Target, an ArsR family transcriptional regulator from a Candidatus Aenigmatarchaeota archaeon: MKPNEYLDEISYLFASSLSRKILIAIDILSFTTPTVIAKIIKTSPSNVSTKLIKLREKGLVVCLTPERKKGRIYGLTKKGEYVIKFFDGYKAELNLNRELFEIKYVGSKIKRL

Starting antibody Fv, with heavy (H:) and light (L:) chains each numbered sequentially: VH: QVQLQESGPGLVAPSQSLSITCTVSGFSLTSYRVNWVRQPPGKGLEWLGMITTGGITAYNSALKSRLSISKDNSKSQVFLKMNSLHTDDTARYYCARTEYNYFVYWGQGTTLTVSS VL: DIVLTQSPASLSASVGETVTITCRASGNVPGILAWYQQKQGKSPQLLVYYASRLEDGVPSRFSGSGSGTQYSLKINSLQPDDFGSYYCQHGFNYPWTFGGGTKLEIK

Predicted structure:
């Protein structure tokens, strides 16, 4: 492993539980909306949207649908993908079962699996 | 180093079954989804299906009745099974690691020829 | 299922030219579209993800654009190494699909 290039971003995520949970939710779901994230981490969509602005400023997330006013879809950047690997042990914080979320997410579009 | 390598029978008669194994290294099957893609000679890429970290599968709609994907996390292996083979199933078969919604790491592929 | 229609199916061009390949989706795939290059006898290689973001190591003469159902891959100043086949792929919902491909040949 080469030296950590993103120590400031990693430190920010250690200090901000909400921002960390948002990033982990996007990682697990591959792409998602503020409304879905808010439901998962039990907060308001406006709190999620505020933190997404900060995460985007740090280069960790990208809006895939910038033309939309509502229901914007977010994914991880390559930088975000690298950074979130330092937090694999924090996935339990979301009380998420990765299998449960994969079933729900995949099933919402192909339901019969 | 992330690697995927396919291995299969090479030549199979029509109506028989195919079993191809994707052996992975440099990552855990509990952390990444794996997809299967095939390419008939001189033709385009065709998505076949995938398996999630928790073992949930999705398949190509046209092939669904003949396909089965499974895995063994401890052996770092993903399995593709296809029943009732036709000559049209002749193709190069790839496995690829899912990077969210796209594929960065591919195996070299293995060729299956379906012929009497 | 979302069908991806690539155009053109084949294209001849000279080194130094600029070419554009298009990918039309039969339904909305909101920015979740990738482009791959495949050389003869090799595995596909990712060029562009999320419609417009370059994969690491891909030359900046490649660019992707589009949203909704309409997407394009542009190659400025073609190099000899750029000839081969190109595929779009959506990962918005299952089943995932590839476009039919575009073969780019040297003129």
């Amino acid at each position: 492993m080469k030296p950590n290039e993103y120590l400031d971003e990693i430190s920010y995520l250690f200090a901000s539980s909400l921002s960390r949970k948002i990033l982990i939710a996007i990682d697990i779901l591959s792409f998602t909306t503020p409304t879905v994230i808010a439901k998962i981490i039990k907060t308001s969509p406006s709190n999620v949207s505020t933190k997404l602005i900060k995460l985007r400023e740090k280069g960790l997330v990208v809006c895939l649908t910038p033309e939309r006013k509502k229901g914007r879809i977010y994914g991880l950047t390559k930088k975000g993908e690298y950074v979130i690997k330092f937090f694999d042990g924090y996935k339990a914080e979301l009380n998420l079962n990765r299998e449960l979320f994969e079933i729900k997410y995949v099933g919402s579009k192909i339901k019969r699996l | 180093q992330v690697q995927l390598q396919e291995s299969g029978p090479g030549l199979v008669a029509p109506s028989q079954s195919l079993s191809i194994t994707c052996t992975v290294s440099g990552f855990s099957l509990t952390s990444y989804r794996v997809n299967w893609v095939r390419q008939p000679p001189g033709k385009g890429l065709e998505w076949l299906g995938m398996i999630t970290t928790g073992g949930i599968t999705a398949y190509n709609s046209a092939l669904k009745s003949r396909l089965s994907i499974s895995k063994d996390n401890s052996k770092s292996q993903v399995f593709l099974k296809m029943n009732s083979l036709h000559t049209d199933d002749t193709a190069r078969y790839y496995c690829a690691r899912t990077e969210y919604n796209y594929f960065v790491y591919w195996g070299q592929g293995t060729t299956l020829t379906v012929s009497s | 299922d979302i069908v991806l229609t690539q155009s053109p199916a084949s294209l001849s061009a000279s080194v130094g030219e600029t070419v554009t390949i298009t990918c039309r989706a039969s339904g909305n795939v909101p920015g979740i579209l990738a482009w791959y290059q495949q050389k003869q006898g090799k595995s596909p290689q990712l060029l562009v993800y999320y419609a417009s973001r370059l994969e690491d190591g891909v030359p900046s003469r490649f660019s992707g654009s589009g949203s909704g159902t309409q997407y394009s891959l542009k190659i400025n100043s073609l190099q000899p190494d750029d000839f081969g086949s190109y595929y779009c792929q959506h990962g918005f919902n299952y089943p995932w699909t590839f476009g039919g491909g575009t073969k780019l040949e040297i003129k």

All structures and binding outcomes here were computed, and none was checked by experiment.

## Candidate 1

L:Pro30 in CDR-L1, which rested against target Ile73, was mutated to Arg. Predicted binding was much weaker than for the parent, the starting Fv, and no reliable pose emerged. Proline restricts the backbone and offers a compact nonpolar surface, so a long, charged side chain may have disturbed both the loop and its fit against the isoleucine.

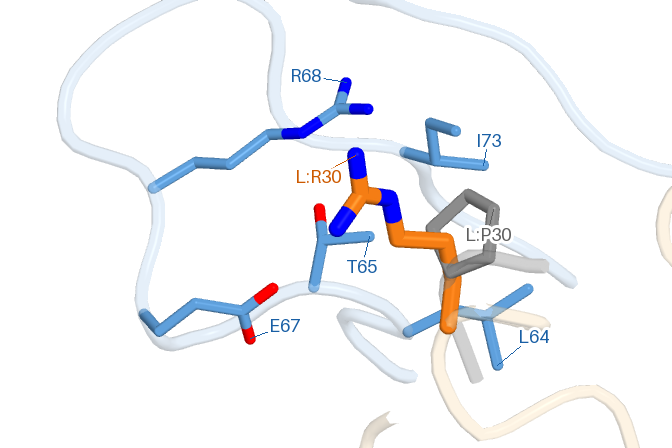
L:Pro30 (gray) to Arg (orange), with target Leu64, Thr65, Glu67, Arg68 and Ile73 in blue. Dashes in these pictures mark polar contacts in a single prediction; the description keeps to bonds found in a majority of the models.

## Candidate 2

H:Ser31 to His in CDR-H1 was paired with L:Ile32 to Tyr in CDR-L1. The serine had only grazed target Arg98, while the isoleucine lay against target Phe31 and Leu64. The pair made predicted binding far weaker, and the complex could not be modelled with confidence. Tyrosine may have been too large for the space beside those two hydrophobic loop residues, though its effect was not separated from the histidine's.

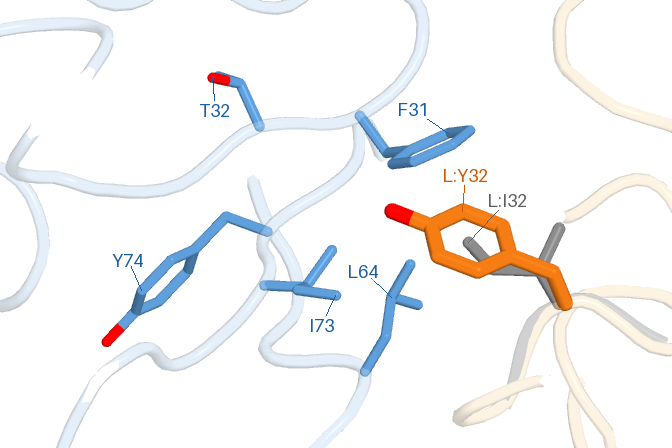
L:Ile32 to Tyr, laid onto the parent's pose near target Phe31, Leu64 and Ile73.

## Candidate 3

The mutations were H:Thr57 to Val in CDR-H2 and L:Tyr50 to Phe in CDR-L2. The threonine had no consistent target contact, whereas the tyrosine touched target Val62, Leu64 and Gly75. Predicted binding came out much weaker, with no trustworthy pose. Both mutations roughly preserved shape while removing a hydroxyl, which suggested that at least one of those groups mattered, at the interface or within the antibody.

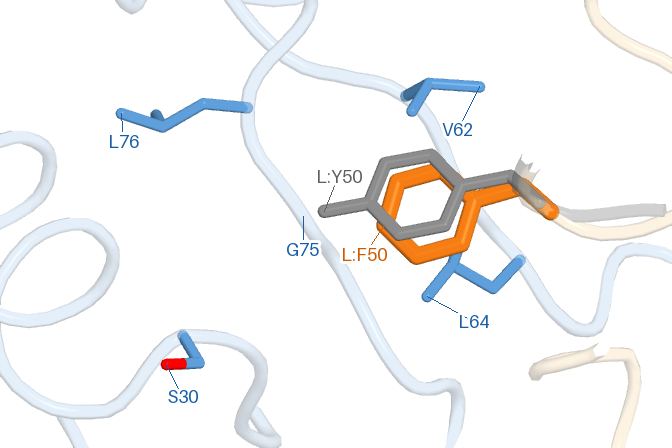
L:Tyr50 to Phe, overlaid on the parent's pose with target Val62, Leu64, Gly75 and Leu76.

## Candidate 4

L:Tyr94 to Ile changed a CDR-L3 residue that leaned on target Val106. This single mutation left predicted binding far weaker and the antibody's placement uncertain. Hydrophobic character alone was apparently insufficient, perhaps because the shorter, branched isoleucine could not reproduce the ring's reach or its support of the loop.

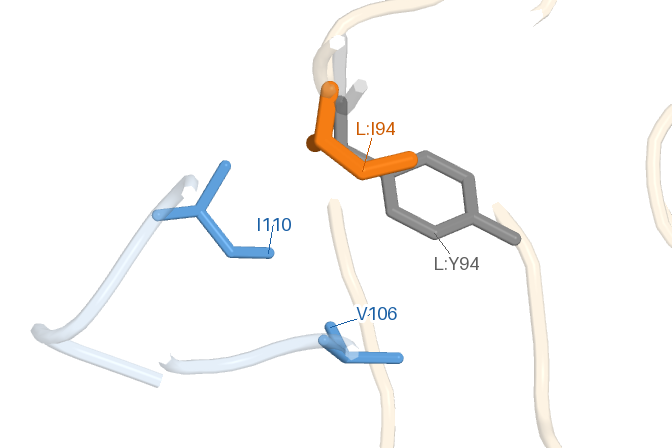
L:Tyr94 to Ile, superimposed on the parent's pose beside target Val106 and Ile110.

## Candidate 5

L:Gly31 to Asp in CDR-L1 was combined with L:Tyr50 to Phe. The glycine had just brushed target Leu64, which the tyrosine contacted along with target Val62 and Gly75. Predicted binding was weaker, and there was no dependable pose to inspect. Both candidates carrying L:Phe50 had now lost ground, which pointed toward a role for the tyrosine hydroxyl without isolating it.

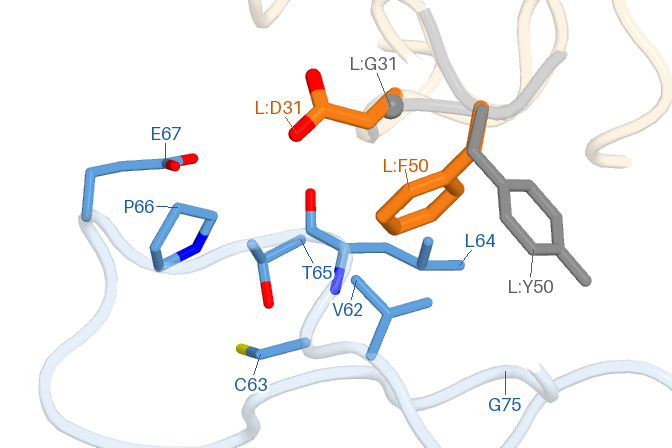
L:Tyr50 to Phe and L:Gly31 to Asp, laid onto the parent's pose near target Val62, Leu64, Glu67 and Gly75.

## Candidate 6

H:Tyr100 to Phe in CDR-H3 came with L:Tyr94 to Arg. H:Tyr100 had hydrogen-bonded to target Asp27 and nestled among that residue, Ser30, Leu76 and Glu81, while L:Tyr94 touched target Val106. The result was much weaker predicted binding. No convincing complex formed in the model, so the missing hydroxyl and the new charge near a valine both remained possible causes.

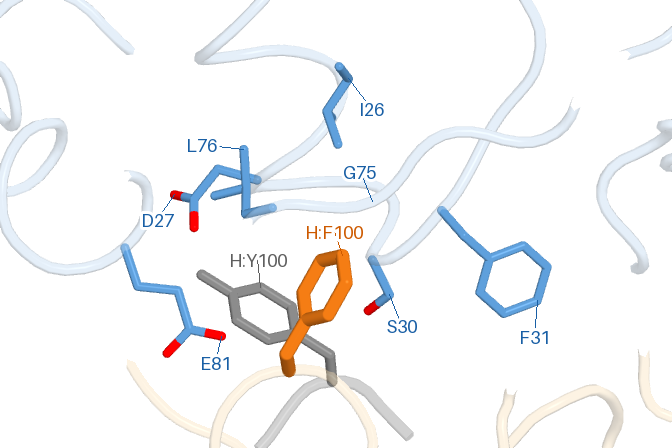
H:Tyr100 to Phe among target Asp27, Ser30, Leu76 and Glu81.

## Candidate 7

Two CDR-H2 neighbours changed, H:Thr53 to Ser and H:Gly54 to Asp. Both had made backbone hydrogen bonds to target Glu102, and the threonine also bonded to it through its side chain and touched target Arg98. Binding was predicted to be far weaker, and the pose was unresolved. Aspartate could have repelled the glutamate, or the loop may have needed glycine's backbone freedom or threonine's methyl group.

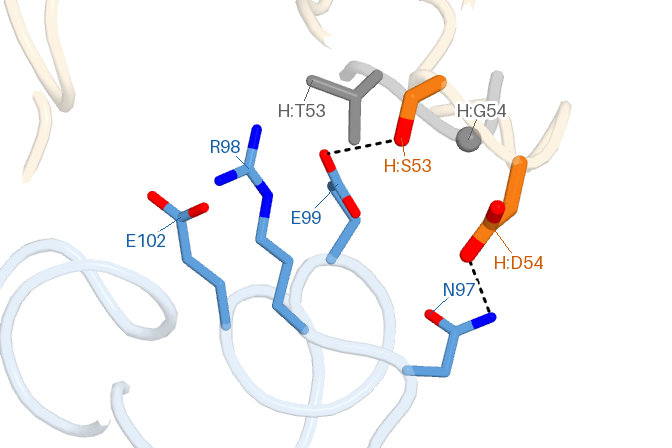
H:Thr53 to Ser and H:Gly54 to Asp beside target Arg98, Glu99 and Glu102.

## Candidate 8

This candidate carried L:Tyr49 to Arg in the framework and L:Asn93 to Ile in CDR-L3. The tyrosine had lain against target Lys78, and the asparagine scarcely reached target Lys109. Predicted binding became much weaker, with no reliable placement. Exchanging an aromatic face for a positive charge beside a lysine was a plausible cost, although the isoleucine may have contributed.

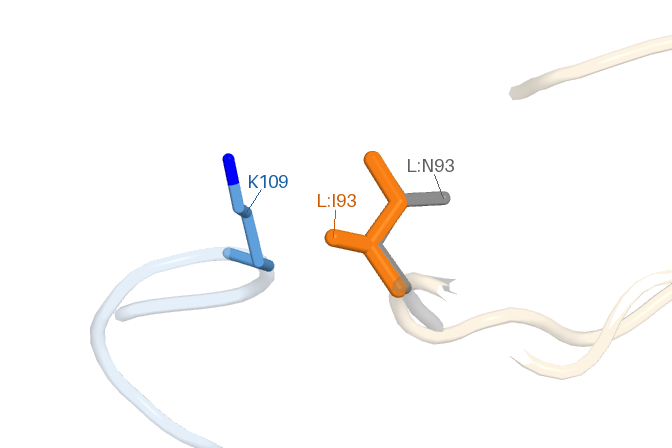
L:Asn93 to Ile, overlaid on the parent's pose near target Lys109.

## Candidate 9

H:Arg33 in CDR-H1, which made only glancing contact with target Ser30 and Glu102, was mutated to Lys. Predicted binding was stronger, and this candidate became the parent.

H:Lys33 formed a salt bridge with target Glu102. Meanwhile H:Thr52 lost its hydrogen bond and packing with that glutamate, and H:Thr53 lost its side-chain hydrogen bond to it. Since the charge was unchanged, the gain probably came from geometry, with lysine's compact amino group meeting the carboxylate more easily than arginine's broad guanidinium.

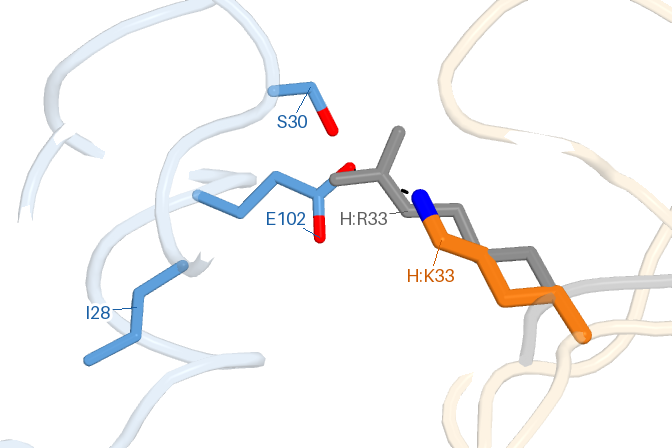
H:Arg33 to Lys with target Ile28, Ser30 and Glu102.

## Candidate 10

L:Ile32 to Leu was tried with L:Arg53 to Tyr in CDR-L2. The isoleucine had contacted target Phe31 and Leu64, and the arginine lay against target Val62. Against the new parent, predicted binding was far weaker. The model gave no credible pose, so contacts could not show whether the altered branching at L:32 or the loss of a flexible, charged chain at L:53 was responsible.

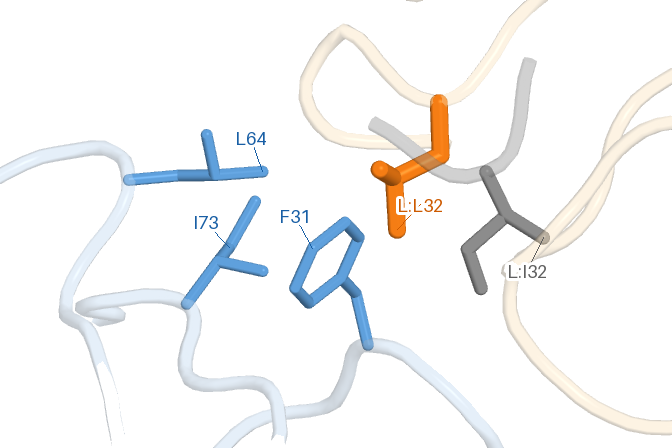
L:Ile32 to Leu near target Phe31, Leu64 and Ile73.

## Candidate 11

H:Ile56 to Asp in CDR-H2 accompanied H:Tyr102 to Arg in CDR-H3. The isoleucine had packed against target Glu99 and Ile103, while the tyrosine only skimmed target Lys78 and Glu81. Together they gave stronger predicted binding, and both were carried forward.

The pose shifted, and H:Arg102 made a salt bridge with target Glu81, though it also sat near the positive charge of target Lys78. H:Asp56 had no steady partner, and L:Tyr50 lost contact with target Val62. The new ion pair on the target helix may have outweighed these costs, but neither mutation was tested alone.

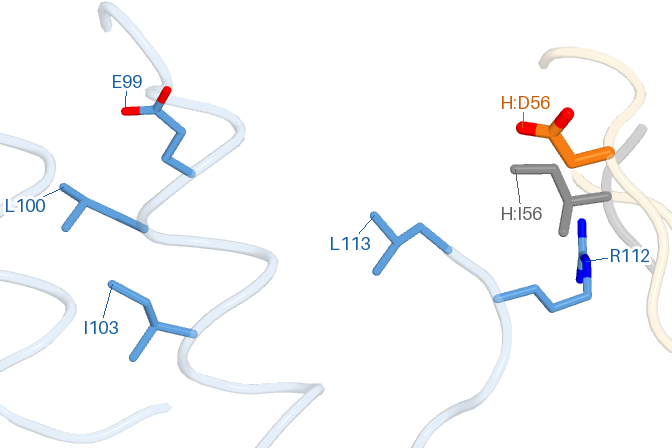
H:Ile56 to Asp with target Glu99, Leu100, Ile103 and Arg112.

## Candidate 12

The mutations were H:Tyr100 to Trp and, in CDR-L3, L:Phe92 to Asn. The tyrosine had retained its hydrogen bond to target Asp27 and its surrounding contacts, and the phenylalanine rested on target Phe31. Much weaker predicted binding followed.

H:Trp100 still hydrogen-bonded to target Asp27 and added a backbone hydrogen bond to target Ser30, but no longer packed against target Asp27 or Leu76. L:Asn92 hardly reached target Phe31 and Val106. Poorer packing at either site probably cost more than the added bond returned.

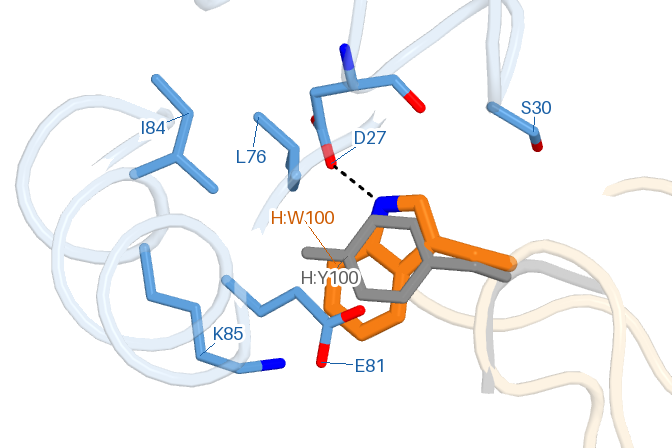
H:Tyr100 to Trp among target Asp27, Ser30, Leu76 and Glu81.

## Candidate 13

L:Gly31 to Ser and L:Ile32 to Leu changed adjacent CDR-L1 residues. In the parent, the glycine lightly touched target Leu64 and the isoleucine sat against target Phe31. Binding was predicted to be stronger, so both mutations passed into the parent.

L:Ser31 packed against target Leu64 and hydrogen-bonded to its backbone, while L:Leu32 reached both target Phe31 and Leu64. L:Tyr50 regained target Val62 and added a hydrogen bond to the backbone of target Leu76. The pair seemed to seat the light chain more closely on this hydrophobic patch. Leucine's fit here also cast suspicion on L:Arg53 to Tyr in candidate 10, although the backgrounds differed.

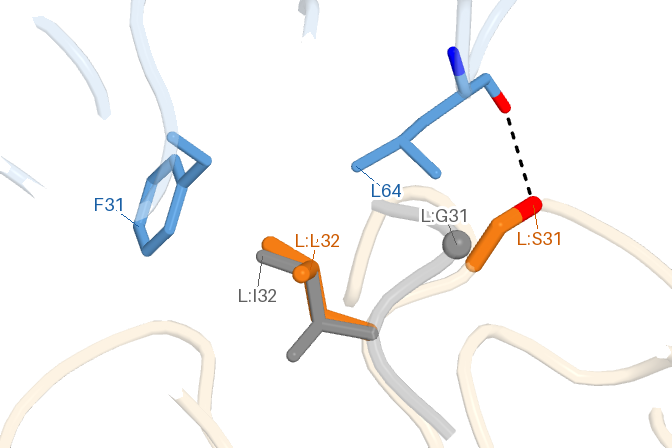
L:Ile32 to Leu and L:Gly31 to Ser beside target Phe31 and Leu64.

## Candidate 14

H:Asp56 to Asn was combined with H:Asn101 to Tyr in CDR-H3. The aspartate had no lasting target contact, and H:Asn101 touched target Phe31. Predicted binding was far weaker, and the antibody could not be placed with confidence. Crowding by the new ring in the middle of CDR-H3 seemed the likelier cause, though the pair was not separated.

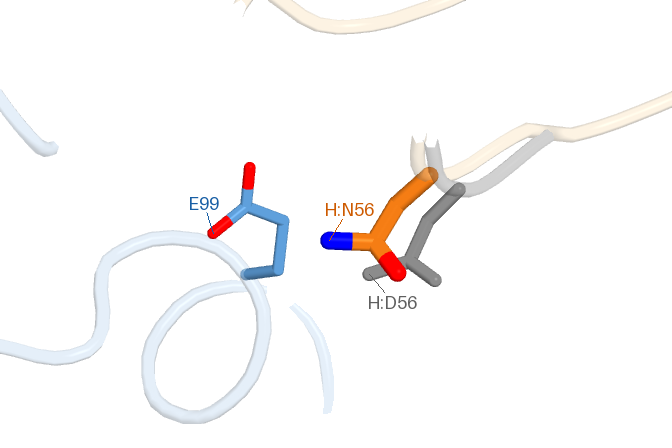
H:Asp56 to Asn, laid onto the parent's pose near target Glu99.

## Candidate 15

Two tyrosines were replaced, by H:Tyr100 to Arg and L:Tyr49 to Asn. The first had engaged target Asp27, Ser30, Leu76 and Glu81, and the second target Lys78. This made predicted binding much weaker.

H:Arg100 formed salt bridges with target Asp27 and Glu81 but lacked the contact with target Leu76, and L:Asn49 found no stable partner. The antibody moved, bringing L:Arg53 to target Lys78 and Glu81 and L:Pro30 to target Thr65, while L:Ser31 lost its hold on target Leu64. Additional ion pairs apparently could not replace the aromatic packing and the earlier seating of CDR-L1.

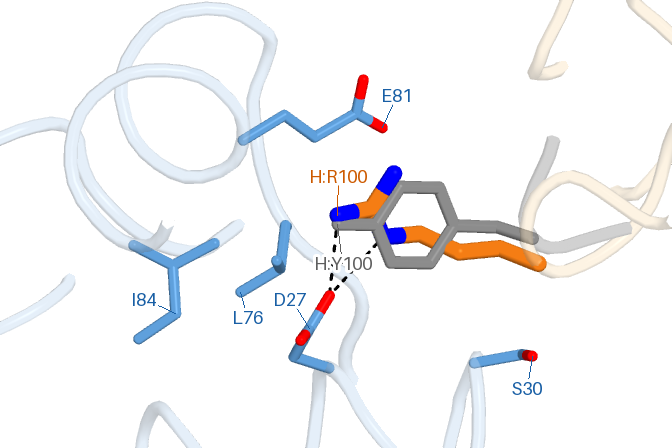
H:Tyr100 to Arg with target Asp27, Ser30, Leu76 and Glu81.

## Candidate 16

H:Tyr100 to Phe was paired with H:Asn101 to Ser. The tyrosine had supplied the hydrogen bond to target Asp27, and the asparagine had leaned on target Phe31. The candidate's predicted binding was weaker than the parent's.

H:Phe100 kept the packing against target Asp27, Ser30, Leu76 and Glu81 without the hydrogen bond, and H:Ser101 only grazed target Ser30 and Phe31. The ring thus appeared sufficient for packing, and the loss likely lay in the missing hydroxyl, the shorter neighbour, or both.

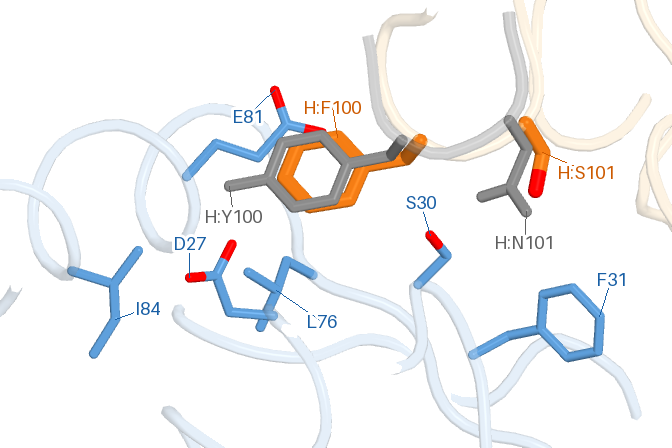
H:Tyr100 to Phe and H:Asn101 to Ser near target Asp27, Ser30, Phe31, Leu76 and Glu81.

## Candidate 17

L:Tyr49 to Arg came with L:Phe92 to Pro. The tyrosine had rested on target Lys78, and the phenylalanine on target Phe31 and Ile110. Predicted binding turned out far weaker.

In a shifted pose, L:Arg49 formed a salt bridge with target Glu81 while H:Arg102 lost its own, and L:Pro92 touched target Tyr105 instead of the former partners. L:Pro30 and L:Arg53 gained contacts, but L:Ser31 lost its hydrogen bond to the target backbone. The salt bridge had seemingly just changed hands, leaving too little to offset the missing aromatic contacts.

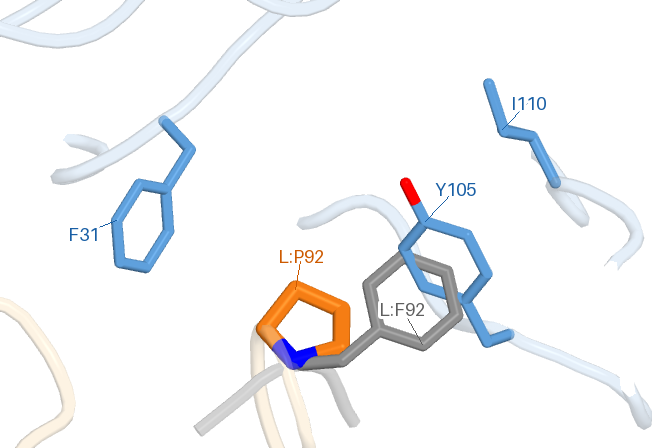
L:Phe92 to Pro with target Phe31, Tyr105 and Ile110.

## Candidate 18

H:Arg102, which paired with target Glu81 and lay close to target Lys78, was mutated to His. Predicted binding was much weaker. The pose moved, and the histidine made no consistent target contact. Being shorter and mostly neutral, it probably could not sustain the salt bridge. This single mutation supported the idea that arginine was worth having despite the nearby lysine.

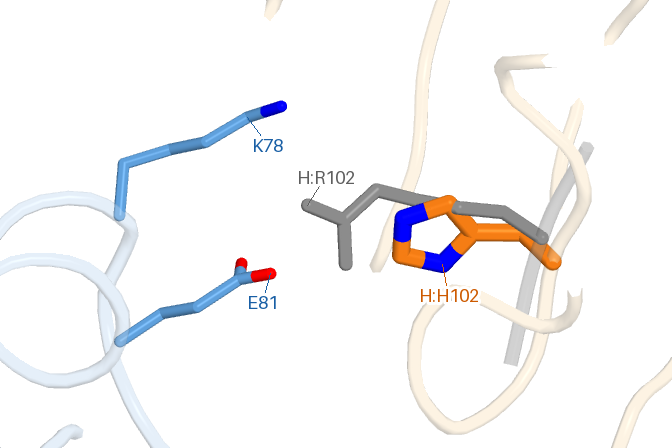
H:Arg102 to His beside target Lys78 and Glu81.

## The resulting design

Candidate 13 was the best overall, with far stronger predicted binding than the starting Fv and a confidently modelled interface. It carried H:Arg33 to Lys, H:Ile56 to Asp, H:Tyr102 to Arg, L:Gly31 to Ser and L:Ile32 to Leu.

Final sequence: VH: QVQLQESGPGLVAPSQSLSITCTVSGFSLTSYKVNWVRQPPGKGLEWLGMITTGGDTAYNSALKSRLSISKDNSKSQVFLKMNSLHTDDTARYYCARTEYNRFVYWGQGTTLTVSS VL: DIVLTQSPASLSASVGETVTITCRASGNVPSLLAWYQQKQGKSPQLLVYYASRLEDGVPSRFSGSGSGTQYSLKINSLQPDDFGSYYCQHGFNYPWTFGGGTKLEIK

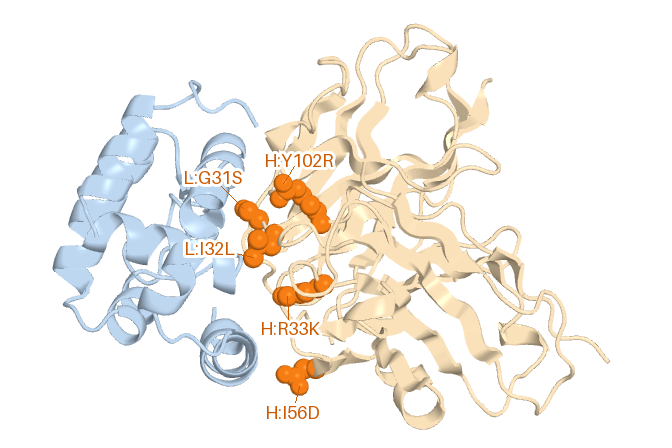
The whole final complex, with the target pale blue, the antibody pale orange and the side chains that differ from the start as orange spheres.

## What the predictions favored

At target Asp27, Lys78 and Glu81, all on helices, the predictions favored aromatic packing combined with well-placed charges. That meant tyrosine at H:100, offering both a ring and a hydroxyl to target Asp27, and a long cationic arginine at H:102 for target Glu81. Target Lys78 was met by the ring of L:Tyr49 and a salt bridge from L:Glu55, which was never varied. Lysine was preferred to arginine at H:33, although its salt bridge to target Glu102 was not among the final design's main contacts.

Across the hydrophobic surface of target Phe31, Val62, Leu64 and Ile73, the favored set was proline at L:30, a small hydrogen-bonding serine at L:31, leucine at L:32, tyrosine at L:50 and phenylalanine at L:92. H:Asn101 and L:Arg53 completed the packing, and the L:31 and L:50 side chains bonded to the target backbone.

The predictions argued most directly against arginine at L:30, isoleucine at L:94 and histidine at H:102, each tested alone. Paired mutations also suggested avoiding bulky rings at L:32 or H:101, an acid at H:54, and the removal of interface hydroxyls. Every candidate that gave up a well-packed aromatic residue had weaker predicted binding, even when it gained salt bridges in return.